Interviewer: The target is 2-hydroxymuconate tautomerase, with this sequence: MPYVNIKITREGATAEQKRQLIEGATQLLVDVLGKNPATTVVVIDEVDTDNWGIGGIPVTERRRSEAKG

The starting design is a minibinder of 82 residues: SNPSATVIVRLPPGATEADVRAAAARAQTEAYEKKGIIENMIVIVELDNKVPDSKAEELGEAFRRFLRGYKDVLIIDAYMDQ

Here is the predicted structure of the unmutated complex.
């Protein structure tokens, strides 16, 4: 049973975008590896920007710096 | 002002959680330093069997193409088994 985990920061992804990610990731495993789509699991974790750090800096602070431009 | 970078971390079956964290952290740092564009997406693929390297490369390319269509400027490291 293949498993795909997709983590994204919670920055406004729509339900339709998430549906397309699930369908698309599932179909890639069918097309490339011949996996059974009925047993392929895709999970999307939306992670608050306070909980995602890059270079020791939370994404919340990174976005604030970008907006000050 | 909202370009982003996508990081894909490839793991074979049996990879530990520590392996995931280390690979993801390195790939995100490289994407940030190279592009100045941050997309906060990590894709982890856990297969139920080993696949040939050529298939792992093909899968990584397929994910890279697919994910470019859903984010502004995406940079996606290929899925590679091992």
């Amino acid at each position: 049973m293949p498993y795909v985990n997709i983590k994204i920061t919670r920055e406004g992804a729509t339900a339709e975008q998430k549906r397309q990610l699930i369908e698309g990731a599932t179909q890639l495993l069918v097309d490339v590896l011949g996996k059974n789509p009925a047993t392929t699991v895709v999970v999307i974790d939306e992670v608050d920007t306070d909980n995602w750090g890059i270079g020791g800096i939370p994404v919340t602070e990174r976005r604030r710096s970008e907006a000050k431009g | 002002s909202n370009p982003s970078a996508t990081v894909i971390v490839r793991l074979p079956p049996g990879a530990t959680e520590a392996d995931v964290r280390a690979a993801a952290a390195r790939a995100q740092t490289e994407a940030y330093e190279k592009k100045g564009i941050i997309e906060n997406m990590i894709v982890i693929v856990e297969l139920d069997n080993k696949v040939p390297d050529s298939k792992a490369e093909e899968l990584g390319e397929a994910f890279r193409r697919f994910l470019r269509g859903y984010k502004d400027v995406l940079i996606i490291d290929a899925y590679m088994d091992q």

Where do the two meet?

Designer: Binder strand 2, residues 40 to 47, pairs through backbone hydrogen bonds with target Y3, N5, K7 and T9. Binder helix 2 lies against a hydrophobic helical face that includes target L21, L28 and L33, while helix 1 and the following loop reach target W52, I54 and R62. All structures and outcomes here are computed predictions, not measurements.

Interviewer: What happens with N40T, E46K and K50P together?

Designer: This mutant is predicted to bind better and becomes the current lead. In strand 2, T40 keeps the backbone bond to target T9 and adds contact with target V59, while K46 meets target Y3 as glutamate does. Loop position 50 has no stable target contact either way. Binder I38 also gains target I54, and binder E39 a backbone hydrogen bond to target W52. Threonine's preference for strands may help, but no edit can be credited individually.

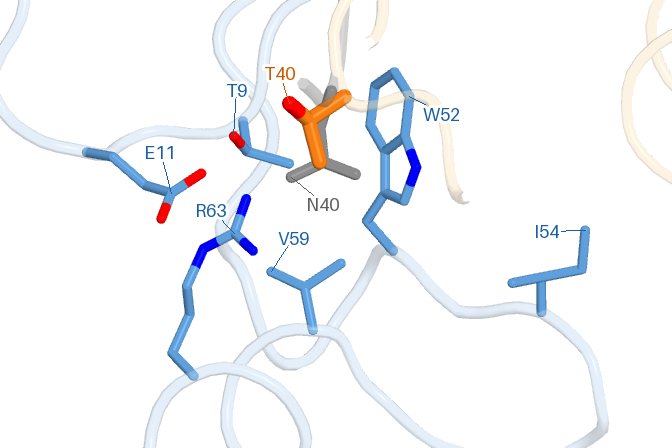
N40T near target T9, W52 and V59, with the old side chain gray, the new one orange and target residues blue. Only one of the repeated predictions is pictured each time, with dashes for its possible hydrogen bonds; some don't hold up in repeat predictions, and the text doesn't count them.

Interviewer: What about I38W, in the loop before that strand?

Designer: It scores below the current lead, so I38 stays. Tryptophan touches the same target residues as isoleucine, I54 and R62, but binder Y32 loses its contact with I54. The larger ring may crowd a neighbor without finding a new partner.

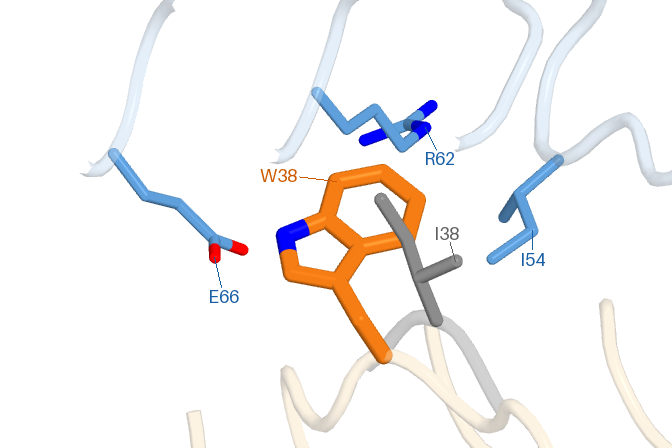
I38W beside target I54 and R62.

Interviewer: And T40G?

Designer: That edit is predicted to be severely damaging. Threonine's backbone bond to target T9 and its contact with target V59 disappear, and glycine only grazes the surface. Binder E39 also loses target W52, and binder M41 loses target L21. Glycine's flexibility probably loosens this end of the strand.

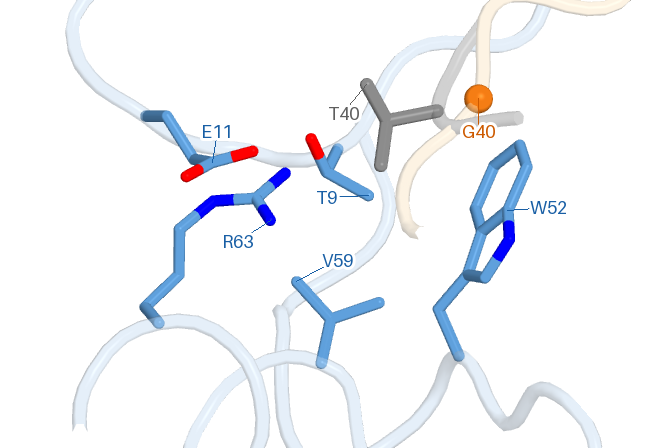
T40G with target T9, W52 and V59.

Interviewer: How does the mutant with N2R, I38L and L59M fare?

Designer: It is predicted to bind worse and is dropped. In helix 2, L59 nestles among target L28, L29 and V32, whereas methionine meets L33 instead. Binder Y70 also loses target L21. In the loops, L38 keeps isoleucine's partners and position 2 stays out of the interface. Poorer packing between the helices is a plausible cause, though L59M is not isolated.

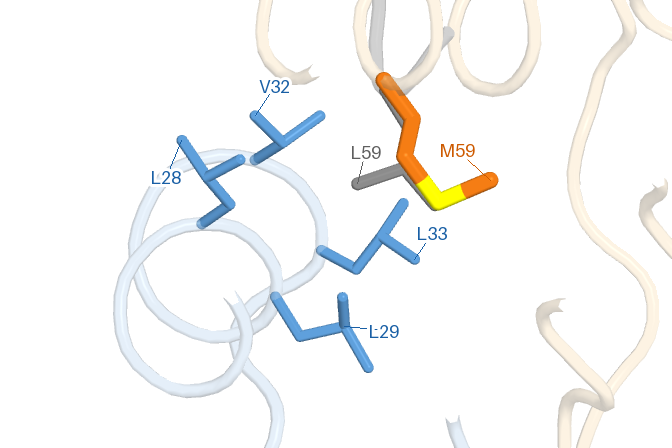
L59M among target L28, L29, V32 and L33.

Interviewer: Further along helix 2, what does F66M do?

Designer: It is predicted to be tolerated, with no clear gain, so F66 stays. Phenylalanine covers target L21, G24 and L28; methionine covers G24, A25 and L28. A flexible hydrophobic chain apparently serves about as well over the shallow patch formed by glycine and alanine.

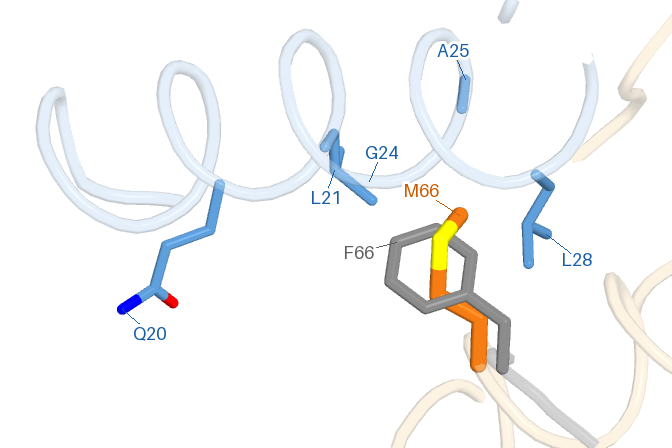
F66M facing target L21, G24, A25 and L28.

Interviewer: What comes of Q28M, T40Q and V45I?

Designer: The combination scores below the current lead. In helix 1, M28 firms up a faint contact with target I54, and in strand 2, I45 meets target V4 as valine does. Q40, however, loses threonine's backbone bond to target T9 and its contact with target V59. Binder E39 trades its bond to target W52 for a salt bridge with target R63. The weakened strand pairing may outweigh the gains.

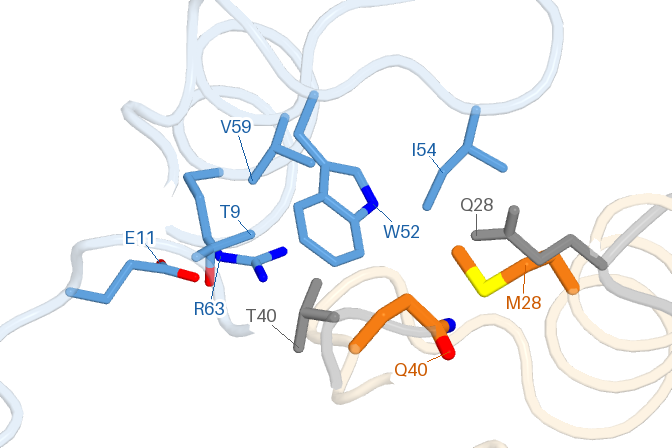
T40Q and Q28M near target T9, W52, I54 and R63.

Interviewer: And T40H on its own?

Designer: It is predicted to bind worse, so T40 remains. Histidine keeps target T9 and V59, reaches W52 and I54, and hydrogen-bonds to R63. Meanwhile binder I38 loses target I54 and R62, and binder E39 loses target W52. The ring seems to win its contacts at the neighboring loop's expense.

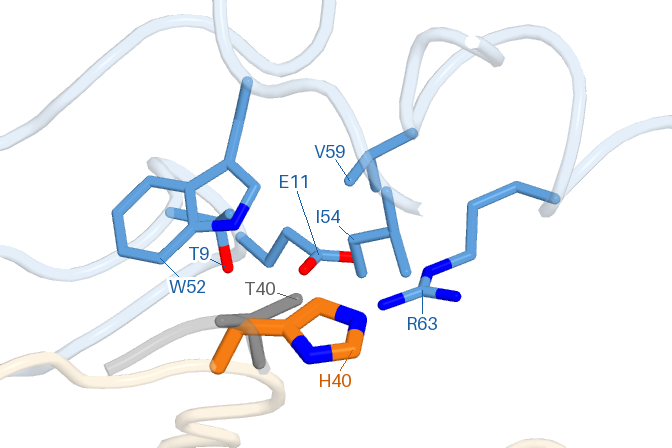
T40H with target T9, W52, I54, V59 and R63.

Interviewer: What is the prediction for F66W?

Designer: This edit is predicted to be damaging. Tryptophan keeps phenylalanine's contacts with target L21, G24 and L28 and adds A25, while binder T40 loses target V59. Since methionine is tolerated here, the trouble may be excess bulk, which could alter how the binder sits.

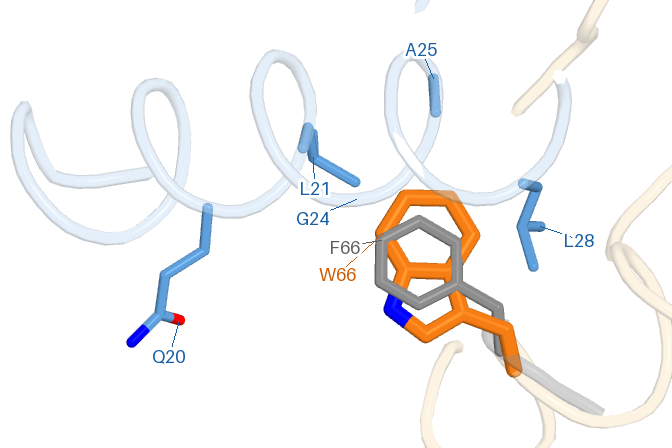
F66W facing target L21, G24, A25 and L28.

Interviewer: How about V43K, I44V and L67V?

Designer: That mutant scores far below the current lead, and the binder shifts on the target. In strand 2, position 43 loses target I6 and position 44 loses its backbone bond to target N5. In helix 2, position 67 gives up a faint touch on target L21. Binder I38 and E39 lose their contacts too, while binder D81 finds target M1. A charged lysine facing hydrophobic I6 is the likeliest cause, though the edits come together.

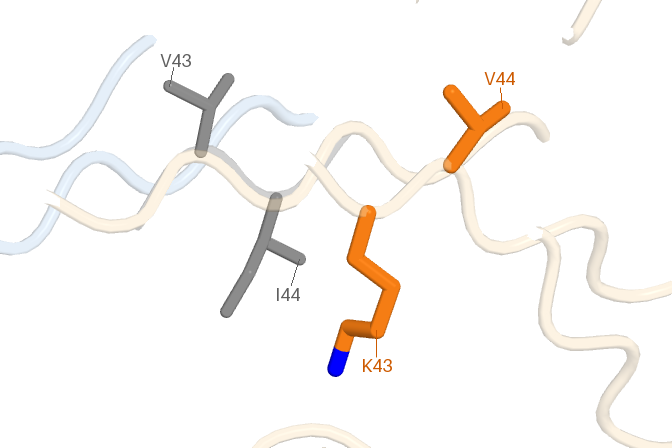
I44V and V43K, with the earlier binder overlaid on the mutant's pose.

Interviewer: Back in the loop before strand 2, what does E39F do?

Designer: It is predicted to be strongly advantageous, and this mutant becomes the current lead. The contacts do not explain why. Glutamate's backbone bond to target W52 gives way to only glancing contact with target T9 and W52. Binder L47 takes over target P2 from binder D48, while binder T40 loses target V59 and binder L59 loses target L28.

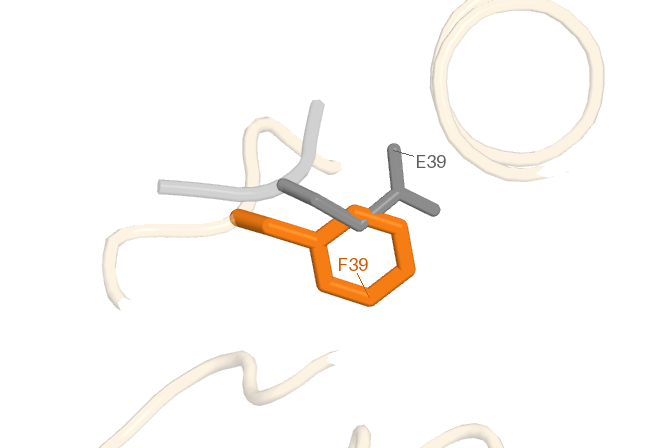
E39F in the binder loop.

Interviewer: And D77I, in strand 3?

Designer: It scores above the current lead and takes its place. Neither side chain has a lasting target contact, so the effect is presumably indirect: isoleucine suits strands better than aspartate and may steady the fold. Binder Q28 gains target I54, F39 makes a backbone bond to target W52, and D48 regains target P2. Binder Y32 and M41 lose target R62 and I6, respectively.

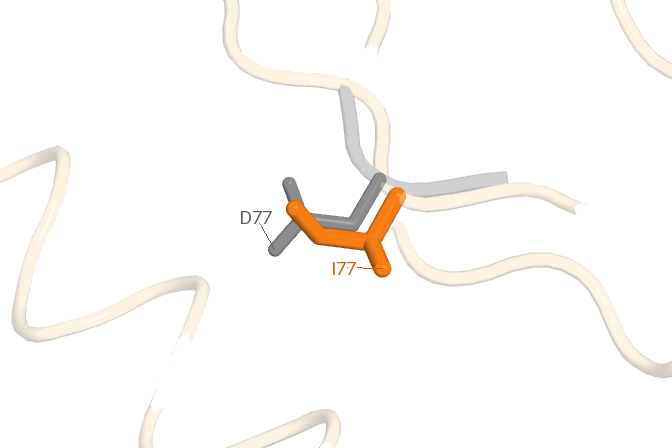
D77I in binder strand 3.

Interviewer: What follows from L67Y?

Designer: It is predicted to bind worse, so L67 stays. Leucine only skims target L21, whereas tyrosine rests against it and hydrogen-bonds to its backbone. Binder M41 trades target L21 for I6 and binder Y32 regains target R62, but binder Q28 and L59 lose target I54 and L28, respectively. The larger, more polar ring may disturb the surrounding hydrophobic packing.

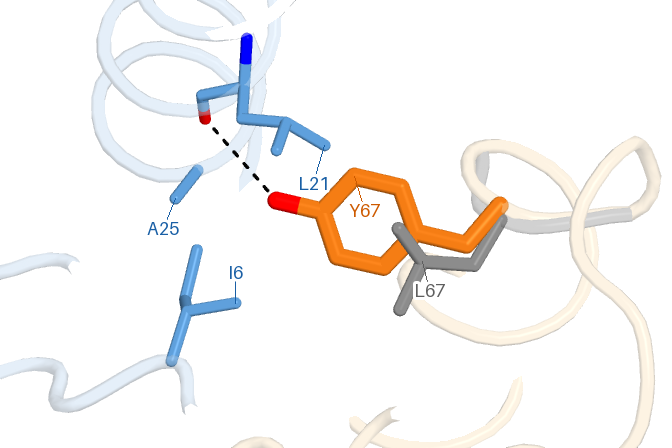
L67Y near target I6, L21 and A25.

Interviewer: What about A5S, T16S and M80D?

Designer: Together they are predicted to be severely damaging, and the binder cannot be placed reliably on the target. In the current lead, A5 in strand 1 and T16 in a loop make no lasting target contact, and loop residue M80 only brushes target M1 and Y3. The more polar replacements might destabilize the binder itself, but the contacts cannot settle that.

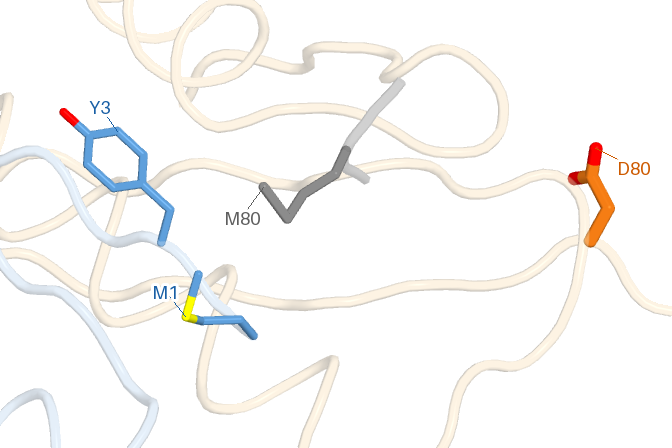
M80D near target M1 and Y3, with the mutant overlaid on the earlier pose.

Interviewer: How do K46M, D48I and Y70V compare?

Designer: They are predicted to be tolerated, scoring about level with the current lead, and are not carried forward. M46 keeps the backbone bond to target Y3 but loses lysine's packing there. In the loops, I48 touches target M1 without aspartate's hydrogen bond, its contact with target P2 or its salt bridge to target K35, and V70 loses target I8 and L21. These peripheral contacts look dispensable, though binder Y32 regaining target R62 may compensate.

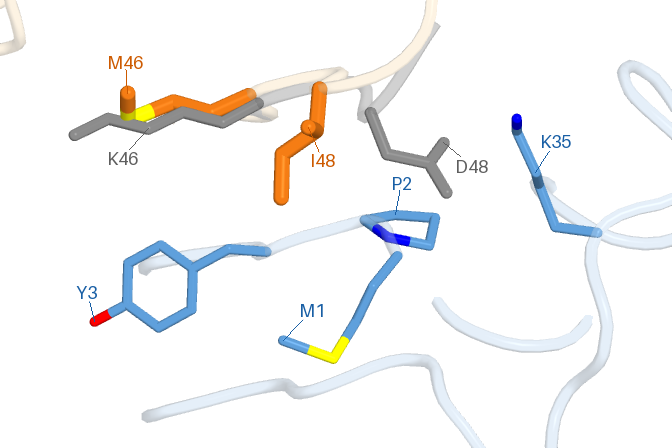
D48I and K46M beside target M1, P2, Y3 and K35.

Interviewer: And M41N, K46A and Y70L?

Designer: This mutant scores below the current lead. In strand 2, N41 keeps target I8 but loses L21, while A46 retains the contacts with target Y3. L70 loses both of tyrosine's partners, and binder L59 loses target L28. Because the previous mutant tolerates other edits at 46 and 70, suspicion falls on placing a short, polar asparagine against a hydrophobic patch.

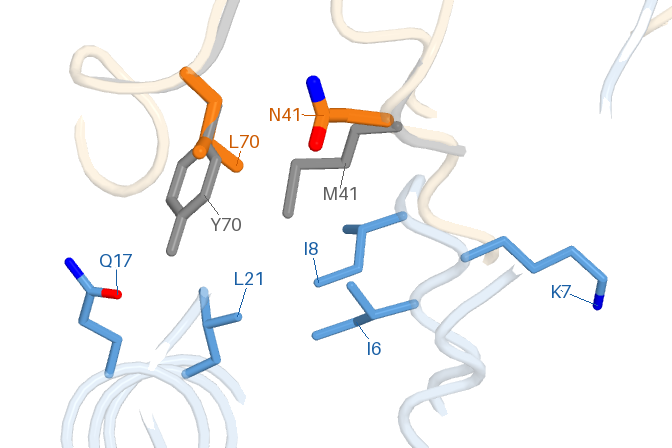
M41N and Y70L near target I6, I8 and L21.

Interviewer: What does L47E do at the other end of strand 2?

Designer: It is predicted to bind much worse. Leucine sits against target L33, while glutamate finds no stable partner and the binder moves. Binder Q28, I38 and F39 lose target I54, R62 and W52, respectively, and binder K71 ends up close to the like charge of target R63. The cost of burying a carboxylate probably drives the shift.

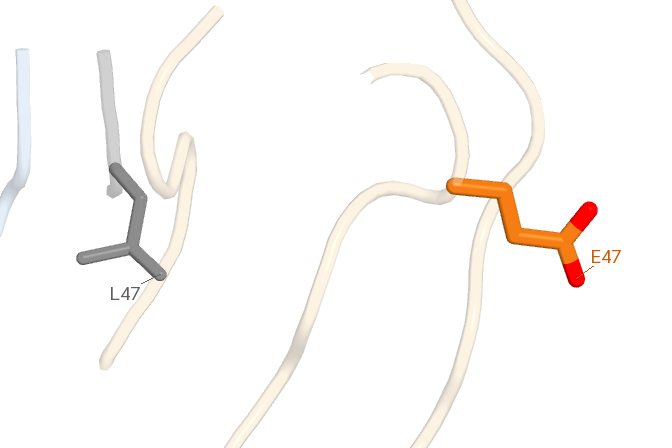
L47E, with the earlier binder overlaid on the mutant's pose.

Interviewer: What happens with M41E, L59T and F63M?

Designer: The set is predicted to be damaging. E41 keeps target I8 but loses L21. In helix 2, T59 only grazes the target L28, L29 and V32 that leucine covers, and M63 keeps target L28 but loses A25, which binder F66 picks up. Each edit thins the hydrophobic contact, so they may share the blame.

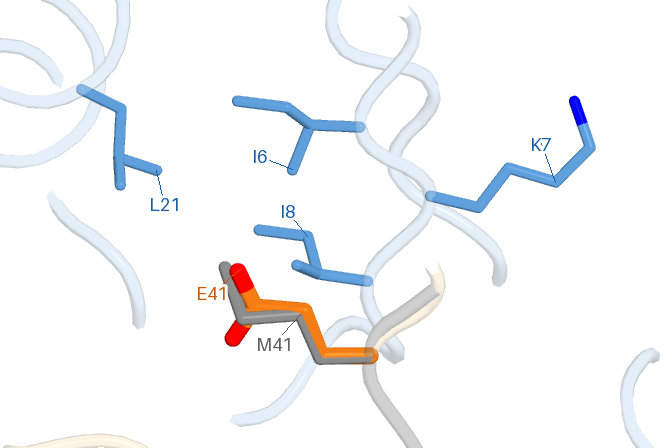
M41E near target I6, I8 and L21.

Interviewer: And T40N, I42V and K46E?

Designer: This mutant scores far below the current lead, with no trustworthy placement from which to read new contacts. In the lead, these strand positions pair with target T9, K7 and Y3, and I42 also leans on target W52. Two edits restore starting residues, which may undo the earlier gain, and the shorter valine may cover W52 less well. Their effects cannot be separated.

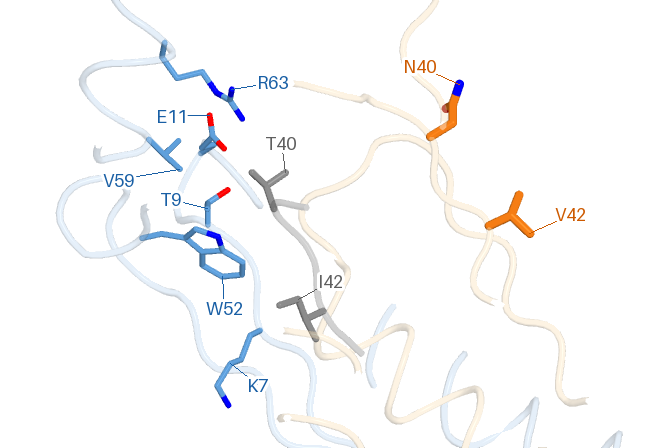
T40N and I42V near target K7, T9 and W52, with the mutant overlaid on the earlier pose.

Interviewer: Which design comes out best overall?

Designer: The one carrying N40T, E46K, K50P, E39F and D77I. It is predicted to bind far better than the start, with a confidently modelled interface. Its sequence is: SNPSATVIVRLPPGATEADVRAAAARAQTEAYEKKGIIFTMIVIVKLDNPVPDSKAEELGEAFRRFLRGYKDVLIIIAYMDQ

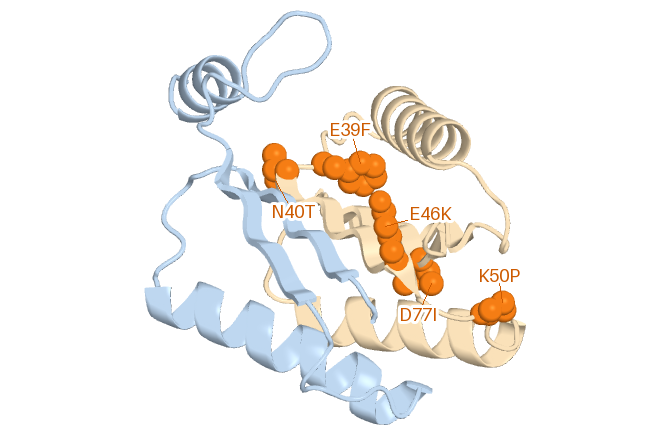
The final complex, with the target pale blue, the binder pale orange and side chains that differ from the start as orange spheres.

Interviewer: So what does this target want from a binder?

Designer: The predictions favor a strand whose positions 40, 42, 44 and 46 pair with the backbone of target T9, K7, N5 and Y3. Compact, branched threonine does best at 40; glycine and histidine each do worse. The strand's side chains at 41, 43 and 47 are best kept hydrophobic, with M41 against target I8 and L21, V43 against target I6 and L47 against target L33. Every mutant with a polar or charged residue at those positions scores lower.

Over the target's helix, the predictions favor binder L59 and F63, with phenylalanine or methionine at 66. Near target W52, I54 and R62, they favor binder I38 followed by F39. The gains from F39 and from I77, away from the interface, show that a residue can matter without much direct contact, whereas the side chains at 46, 48 and 70 appear to allow some variety.

They argue against glycine at the start of the pairing strand, charge facing the hydrophobic patches, and oversized rings at binder positions 38, 40, 66 and 67, where contacts kept or gained come with losses elsewhere.